# Mutations in an antibody Fv against a CdiI immunity protein domain

The target is a CdiI immunity protein domain-containing protein from Alphaproteobacteria.

Target sequence: MKLYRDEHNDPRAEAEGDLAILAAYLESDVQEDKEAAIELLQFLERKHGERIGNAYSITFDDKYVSIEPLHDAEGVQKIGRNIFFQAVEAWIVFISD

Starting Fv, numbered sequentially along each chain: VH: EVQLVQSGAELKKPGESLKISCKASGYRFTKSFIVWVRQMPGEGLEWMGSIDPGDSYTRYSLSFEGRVTFSVDKSTTTAYLQWSSLKVSDSAIYYCARRTFGPGNQMYHDPWGQGTLVTVSS VL: DIVMTQSPSSLSASVGDRVTITCRASQSIDFSLNWYQQKPGKAPKVLIYAADNLLSGIPSRFSGSGSGSHFTLTISSLQPEDFATYYCQEVGLGTRNTFGQGTKVEIK

Backbone model:
């Protein structure tokens, strides 16, 4: 997943395949909010939790992180917990610049 | 060139406090987490936890939570590991390391400091 | 909690031998596993990240493989400078980033 700032200095993520929804989630529902990102890691550690954001809902269980567009439940994607952990940690470092 | 230089060996008694340092250079200090690792004599490596130098966001291993404190000084690009009351069982070598990401956001620790030997004996 | 178990805990081999060290995780960590080398009196040095990615400057005789819960580090032709202790480390799900207990390689 490639992290960069756009022409408006907003944080962006570019990813392919199964990670595209995670990139979209970070851009839309996390953005520069480091405390929100840290909370996601706490839910991940607990293997339990749900957060409803502006564009997505996200849920955590013992195998996956599920990201669902609020207006398209069929668009839900499951992300491996290891991949999610490392992507969010990278995002935290990136937005802390 | 990226370097982590740790403070020198310490000889302490049980119950004393201690603060050891890890001076970072060659990169933007707030761009990478600092990790602490313990190695007891003749034993393997134990991950103690990490600190984000940007805002002091800290994660401790369960084995070390409440027993040590991590801190940073951004103005001197230095990370600290601190005990309020040392025990003989704290005798070990303590390493700091930089948390780095490879392609695909895969984490590893590089570089490492040279280590600080802490000896606690009555 | 993720437990990382290395085997063997020690081995002796001759220069030129092929050496294989294994690391087992108590639950799947996908490919989020690193390998480190530590020589006596020195800090650890990363050899491999994400199971099979060799760091720049590390000799090509070192290789890693595996995913899920079973991983191997292979030294295809052991050299005298490879006398060291080798550690695996999980970096995935673990809030602990747990190391294996280490494998000591002695040159016969």
């Amino acid at each position: 997943m490639k992290l960069y700032r756009d022409e408006h200095n907003d944080p962006r993520a570019e990813a392919e395949g199964d990670l595209a929804i995670l990139a979209a989630y970070l851009e839309s529902d996390v953005q520069e909010d480091k405390e929100a990102a840290i909370e996601l890691l706490q839910f991940l550690e607990r293997k339990h939790g749900e957060r409803i954001g502006n564009a997505y809902s996200i849920t955590f269980d013992d195998k996956y992180v599920s990201i669902e567009p609020l207006h398209d439940a069929e668009g839900v994607q499951k992300i491996g917990r290891n991949i999610f952990f490392q992507a969010v940690e990278a995002w935290i470092v990136f937005i802390s610049d | 060139e990226v370097q982590l230089v740790q403070s020198g060996a310490e000889l302490k008694k049980p119950g004393e406090s201690l603060k050891i340092s890890c001076k970072a250079s060659g990169y933007r200090f707030t761009k990478s987490f600092i990790v602490w690792v313990r190695q007891m004599p003749g034993e393997g490596l134990e991950w103690m936890g990490s600190i984000d130098p940007g805002d002091s966001y800290t994660r401790y291993s369960l084995s070390f939570e409440g027993r040590v404190t991590f801190s940073v000084d951004k103005s001197t690009t230095t990370a600290y590991l601190q005990w309020s009351s040392l025990k003989v069982s704290d005798s070990a070598i303590y390493y700091c390391a930089r948390r780095t990401f490879g392609p695909g956001n895969q984490m590893y620790h590089d570089p490492w400091g040279q280590g600080t030997l802490v000896t606690v004996s009555s | 909690d993720i437990v990382m178990t290395q085997s063997p805990s020690s081995l002796s081999a001759s220069v030129g031998d092929r050496v294989t060290i294994t690391c087992r995780a108590s639950q799947s960590i996908d490919f989020s596993l690193n390998w480190y080398q530590q020589k006596p009196g020195k800090a650890p040095k990363v050899l491999i990240y994400a199971a099979d990615n060799l760091l720049s400057g590390i000799p090509s005789r070192f290789s890693g493989s595996g995913s899920g819960s079973h991983f191997t580090l292979t030294i295809s032709s052991l050299q005298p400078e490879d006398f060291a202790t080798y550690y695996c480390q999980e970096v995935g799900l673990g809030t602990r980033n747990t190391f294996g207990q280490g494998t000591k390689v002695e040159i016969k």

All structures are computed, and so is every verdict on whether a mutation strengthens, weakens or maintains binding; nothing is measured.

## CDR-L3 and its neighbouring loops

Step 1 combines L:p.Gly92Ser and L:p.Thr95Gly (H: and L: mark the binder's heavy and light chains; target residues have no prefix). L:Gly92 grazes Asn82 and Phe85, and L:Thr95 rests against Glu45. The variant is far inferior to the starting design by the score and is dropped. It has no reliable pose, so the cause is uncertain, but moving a glycine may reshape the loop.

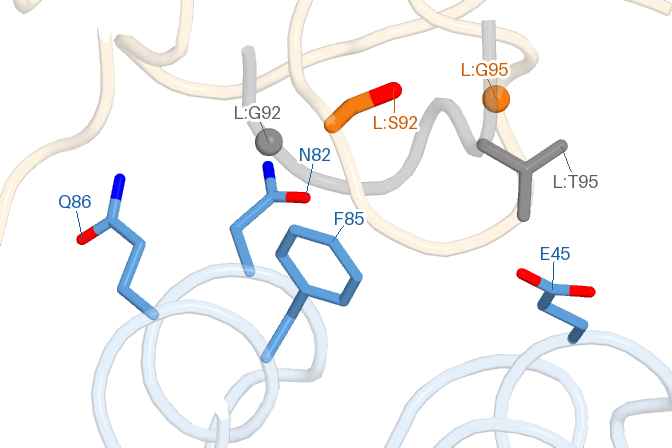
L:p.Gly92Ser and L:p.Thr95Gly, with old side chains gray, new ones orange, and target Glu45, Asn82, Phe85 and Gln86 blue. Here and below, any dashes link polar atoms that lie close in one sampled model; some don't hold up in repeat predictions, and the text doesn't count them.

Step 2 pairs L:p.Ser32Arg with L:p.Gly92Trp. L:Ser32 hydrogen-bonds to Gln86, near the glycine's light contacts with Asn82 and Phe85. The pair is predicted to be severely damaging. No dependable complex emerges, possibly because two bulky side chains cannot fit so close to the target helix.

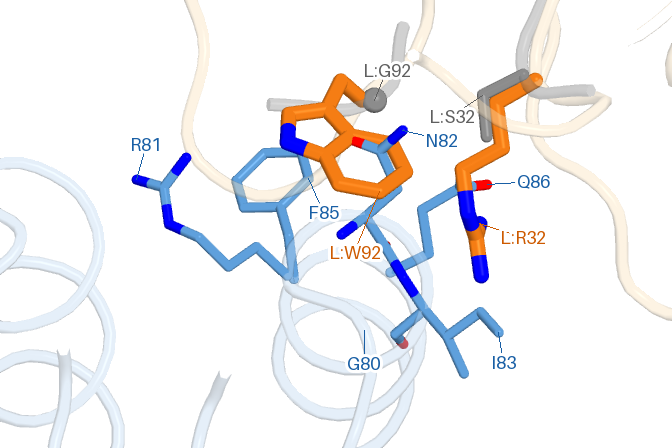
L:p.Ser32Arg and L:p.Gly92Trp, overlaid on the earlier pose beside target Asn82, Phe85 and Gln86.

Step 3 introduces H:p.Gln106Tyr and L:p.Thr95Arg, replacing a hydrogen-bond partner of Gln86 and the threonine against Glu45. The result is inferior by the score, and its placement is uncertain. Although arginine could in principle pair with Glu45, either larger side chain may be hard to accommodate.

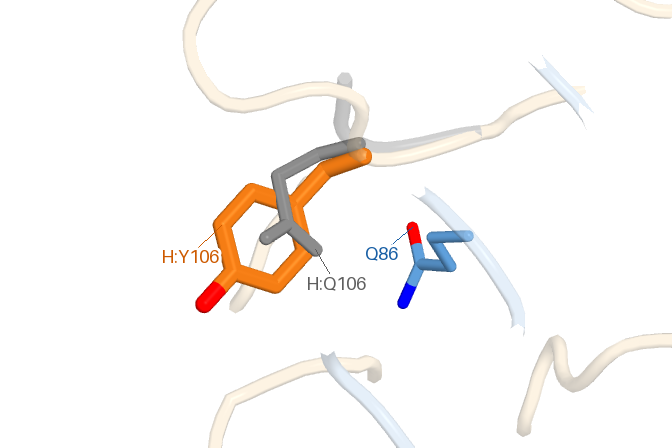
H:p.Gln106Tyr, overlaid on the earlier pose beside target Gln86.

Step 4 tests H:p.Met107Ile with L:p.Asn97Ser. H:Met107 lies against Phe85 and Gln86 and hydrogen-bonds to the latter through its backbone, whereas L:Asn97 has no persistent target contact. The combination is predicted to be damaging. New contacts cannot be assigned, but β-branched isoleucine may follow the helix surface less well than flexible methionine.

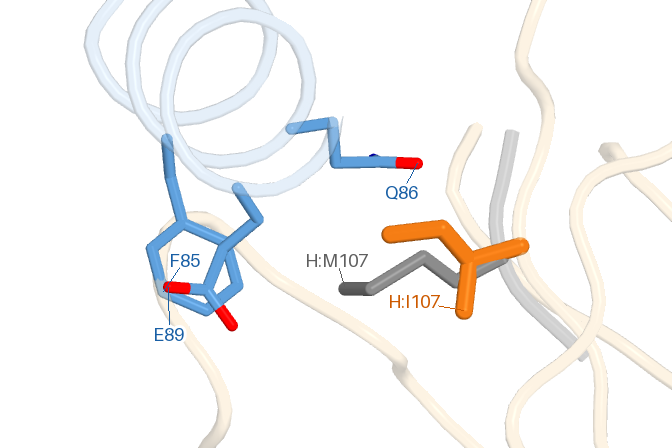
H:p.Met107Ile, overlaid on the earlier pose beside target Phe85, Gln86 and Glu89.

## CDR-H2 and target Lys34

Step 5 joins H:p.Asp55Asn to L:p.Gly92Ser. H:Asp55 lies against Lys34 and forms a salt bridge with it, while L:Gly92 skims Asn82 and Phe85. This variant is far inferior by the score and cannot be placed reliably. The lost negative charge, the lost glycine flexibility or both could be responsible.

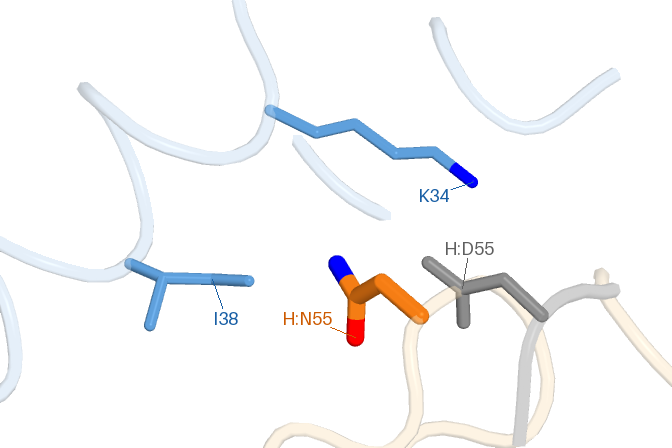
H:p.Asp55Asn with target Lys34 and Ile38.

Step 6 again replaces this partner of Lys34 through H:p.Asp55Asn, now with L:p.Asp30Ser at a position lacking a stable target contact. The pair is predicted to be strongly damaging, leaving the start as the best design so far. The pose is again unresolved. Suspicion falls on the shared asparagine, although neither step isolates it.

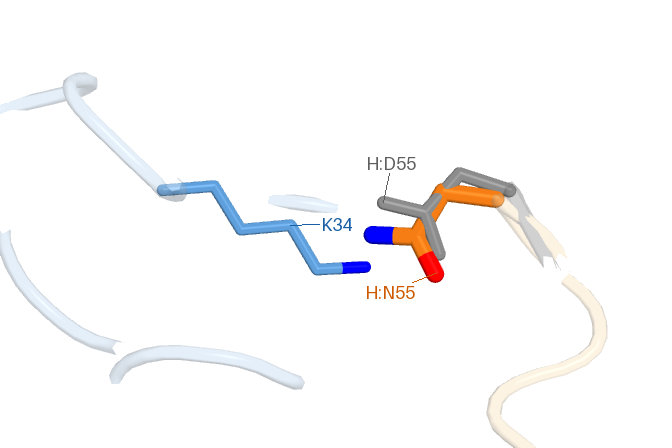
H:p.Asp55Asn, overlaid on the earlier pose beside target Lys34.

Step 7 makes H:p.Asp55Glu alone, lengthening the side chain that pairs with Lys34 by one methylene. The mutation is predicted to be advantageous and is carried forward. H:Glu55 itself holds no steady contact. Elsewhere, H:Tyr57 gains packing against Leu41 and H:Arg59 a salt bridge to Glu45, while H:Arg99 loses its packing against Glu89 and H:Asn105 its hydrogen bond to the Met1 backbone. The benefit may come from this resettling of the interface. Together with the asparagine variants, it suggests that negative charge here matters more than a direct salt bridge.

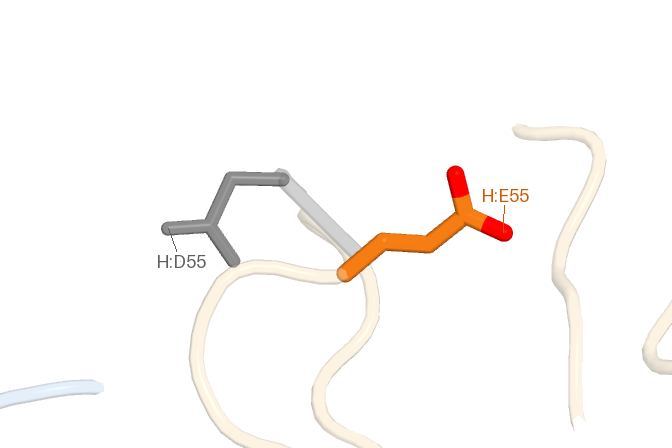
H:p.Asp55Glu, with the old binder overlaid on the new pose and no target residue near enough to draw.

## Heavy-chain contacts along the target helices

Step 8 applies H:p.Arg99Asn and H:p.Met107Asp to the H:Glu55 design. H:Arg99 forms a salt bridge with Glu89, and H:Met107 covers Phe85, Gln86 and Glu89. By the score, the variant is far inferior. No credible pose results; removing a positive charge and adding a negative one near Glu89 plausibly creates repulsion.

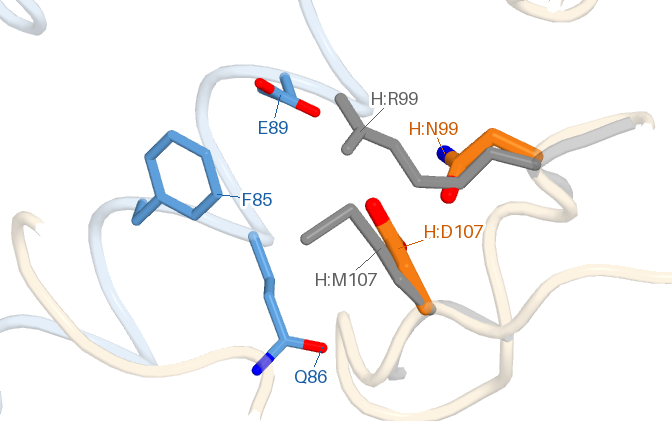
H:p.Arg99Asn and H:p.Met107Asp, overlaid on the earlier pose beside target Phe85, Gln86 and Glu89.

Step 9 is the single mutation H:p.Tyr57Asp, at a ring that sits against Ile38 and Leu41. It is predicted to be highly damaging, and the complex becomes uncertain. Here the effect belongs to one position: a short, charged side chain is probably a poor cover for this hydrophobic patch.

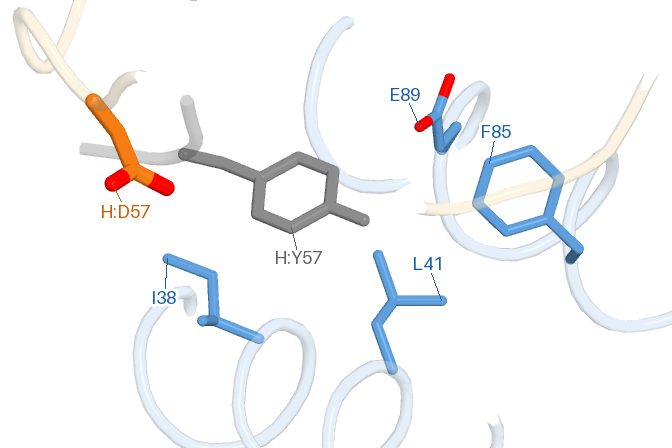
H:p.Tyr57Asp, overlaid on the earlier pose beside target Ile38, Leu41, Phe85 and Glu89.

Step 10 combines H:p.Lys31Met and H:p.Arg59Ile. H:Lys31 touches Val93 and hydrogen-bonds to the Phe94 backbone, and H:Arg59 pairs with Glu45. The variant is markedly inferior by the score and has no trustworthy pose. Both mutations remove a positively charged hydrogen-bond donor facing an acidic target, so either could explain the decline.

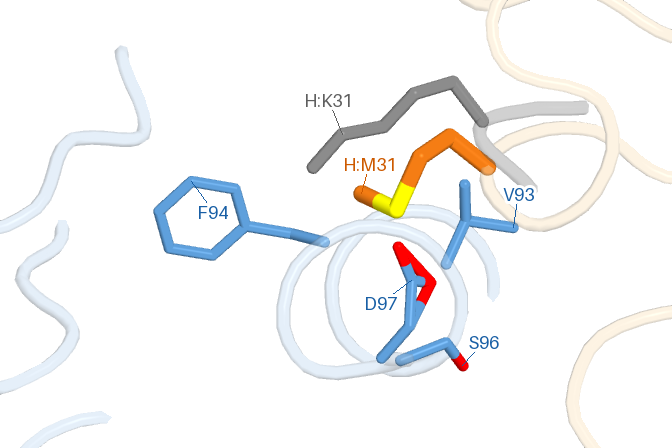
H:p.Lys31Met, overlaid on the earlier pose beside target Val93, Phe94, Ser96 and Asp97.

Step 11 brings H:p.Tyr57Val and H:p.Arg99Met to the residues that cover Ile38 and Leu41 and pair with Glu89, respectively. Together they are predicted to be severely damaging. Their contacts are unresolved, but valine, though hydrophobic, may lack the ring's reach, and methionine cannot form the salt bridge.

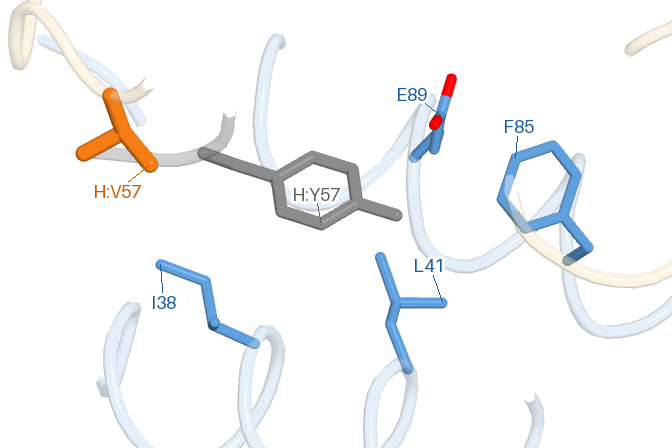
H:p.Tyr57Val, overlaid on the earlier pose beside target Ile38, Leu41, Phe85 and Glu89.

Step 12 couples H:p.Tyr57Asp with H:p.Phe101Pro, replacing the ring on Ile38 and Leu41 and another on Glu89 and Ala90. The result is far inferior by the score, so the step 7 variant remains the best design so far. No reliable pose is found. Because the aspartate alone causes a large drop, proline's share is unknown.

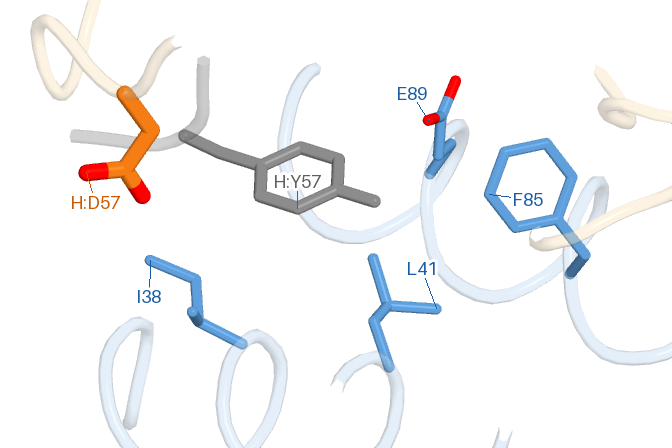
H:p.Tyr57Asp in the double variant, overlaid on the earlier pose beside target Ile38, Leu41, Phe85 and Glu89.

## CDR-H3, the target N-terminus and the interface rim

Step 13 introduces H:p.Asn105Leu and L:p.Asn97Ser. H:Asn105 lies against Met1 and Ala90, while L:Asn97 has no lasting target contact. The variant is superior by the score, and both mutations are kept. H:Leu105 retains those neighbours and adds Ala87; L:Ser97 still makes no steady contact. Elsewhere, H:Arg59 gains packing against Glu45, L:Thr95 reaches Phe85 and L:Ser32 hydrogen-bonds to Asn82, while L:Leu93 loses its packing against Leu44, Arg81 and Phe85. Leucine's match to a nonpolar patch is a likely explanation, although an indirect contribution from the serine cannot be excluded.

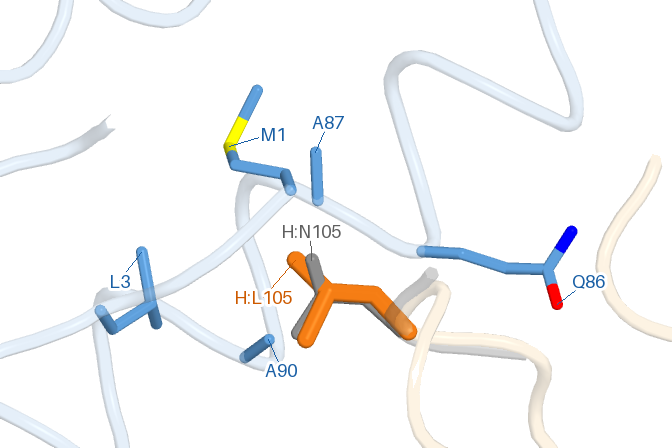
H:p.Asn105Leu with target Met1, Leu3, Gln86, Ala87 and Ala90.

Step 14 tests H:p.Gly104Asn and L:p.Leu93Gln. H:Gly104 has no consistent target contact, and L:Leu93 now only brushes Arg81 and Asn82. The pair is predicted to be advantageous and joins the best design so far. H:Asn104 just reaches Met1, and L:Gln93 keeps the leucine's marginal contacts. These contacts do not explain the gain, though glutamine may suit its polar neighbours better.

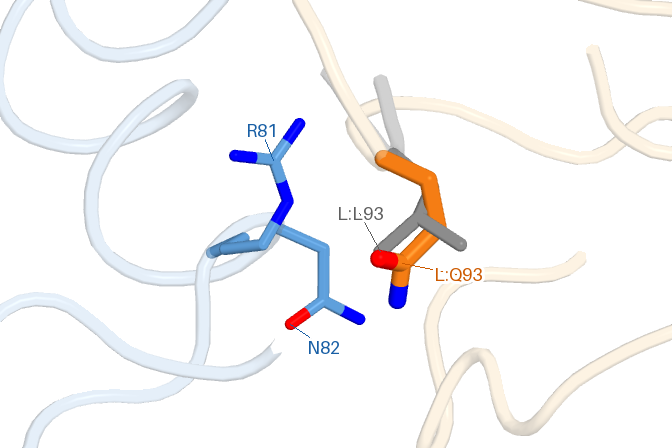
L:p.Leu93Gln with target Arg81 and Asn82.

Step 15 pairs H:p.Phe101Met with L:p.Asp30Ile. H:Phe101 rests on Glu89 and Ala90, and L:Asp30 lightly touches Gly80, Asn82 and Ile83. The variant is far inferior by the score and lacks a dependable pose. Methionine may not replace the ring's broad, rigid surface, although the light-chain mutation could also contribute.

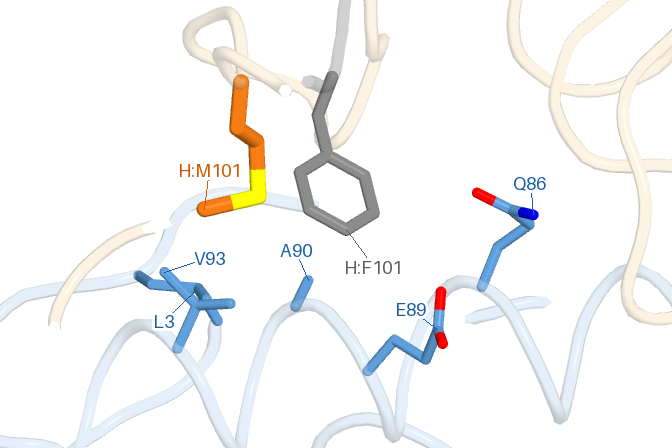
H:p.Phe101Met with target Leu3, Gln86, Glu89, Ala90 and Val93.

Step 16 combines H:p.Met107Ile and L:p.Gln93Phe. H:Met107 spans Phe85, Gln86 and Glu89, with its backbone hydrogen-bonded to Gln86, while L:Gln93 grazes Arg81 and Asn82. The combination is predicted to be strongly damaging, and its contacts cannot be assigned. As in step 4, branching at H:107 may fit poorly, and phenylalanine may be ill suited to the polar rim.

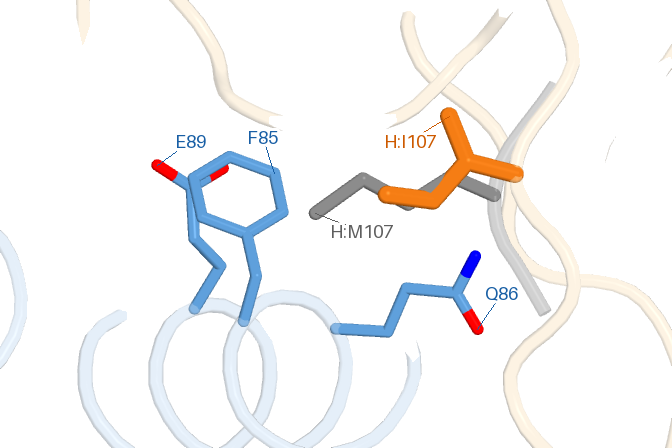
H:p.Met107Ile with target Phe85, Gln86 and Glu89.

Step 17 makes H:p.Ser56Trp and H:p.Asn104Trp. H:Ser56 has no stable target contact, and H:Asn104 only skims Met1. By the score the variant is far inferior, and it is discarded. No convincing pose emerges. With so little contact to lose, crowding or loop distortion by the large rings is a plausible cause.

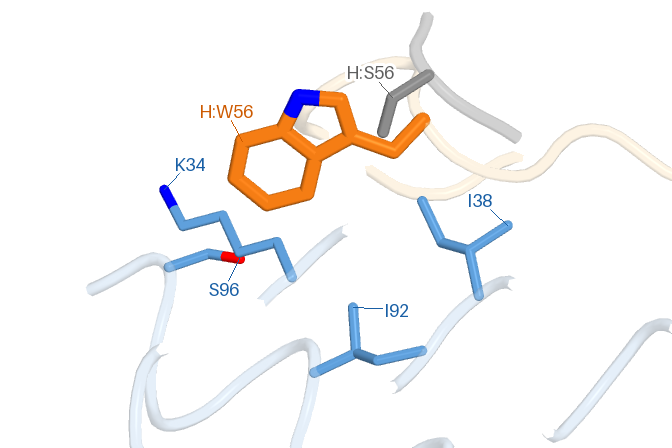
H:p.Ser56Trp with target Lys34, Ile38, Ile92 and Ser96.

## The interface as a whole

The best design overall comes from step 14 and carries H:p.Asp55Glu, H:p.Gly104Asn, H:p.Asn105Leu, L:p.Leu93Gln and L:p.Asn97Ser. It is far superior to the start by the score, and its interface is predicted with moderate confidence.

Final sequence: VH: EVQLVQSGAELKKPGESLKISCKASGYRFTKSFIVWVRQMPGEGLEWMGSIDPGESYTRYSLSFEGRVTFSVDKSTTTAYLQWSSLKVSDSAIYYCARRTFGPNLQMYHDPWGQGTLVTVSS VL: DIVMTQSPSSLSASVGDRVTITCRASQSIDFSLNWYQQKPGKAPKVLIYAADNLLSGIPSRFSGSGSGSHFTLTISSLQPEDFATYYCQEVGQGTRSTFGQGTKVEIK

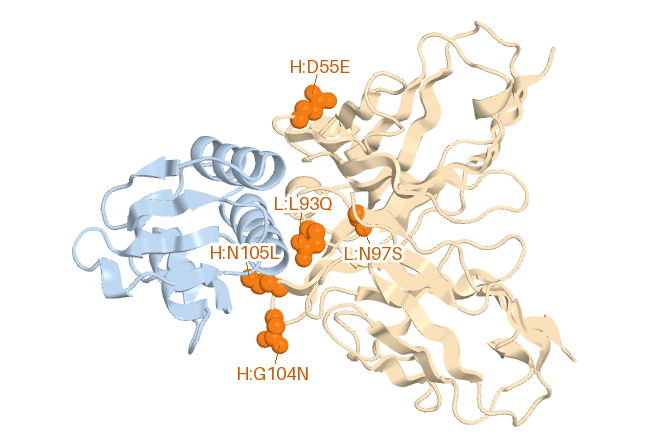
The final complex, with the target pale blue, the binder pale orange and side chains that differ from the start as orange spheres.

The predictions favor a binder that covers the target's helices with aromatic and nonpolar side chains. These are a ring at H:57 over Ile38 and Leu41, another at H:101 over Glu89 and Ala90, unbranched methionine at H:107 along Phe85, Gln86 and Glu89, and leucine at H:105 against Met1, Leu3, Ala87 and Ala90. H:Phe33, never varied, adds packing against Glu89 and Val93.

Around this core, the favored design has complementary charges: H:Arg59 pairs with Glu45, H:Arg99 with Glu89 and H:Asp52 with Lys34, and glutamate is preferred at H:55 even without a steady contact. H:Lys31 hydrogen-bonds to the backbone of Val93, Phe94 and Ser96. The light chain contributes mainly through small residues, with hydrogen bonds from L:Ser32 to Asn82 and Gln86, from the L:Ile29 and L:Gly92 backbones to Asn82, and from L:Thr95 to Glu45.

The predictions disfavor removing the rings at H:57 and H:101, neutralizing H:31, H:55, H:59 or H:99, placing a branched or acidic residue at H:107, replacing those small light-chain residues, and adding tryptophans at the rim. Only H:p.Asp55Glu and H:p.Tyr57Asp are tested alone, so the other preferences are inferences from paired mutations and modelled contacts.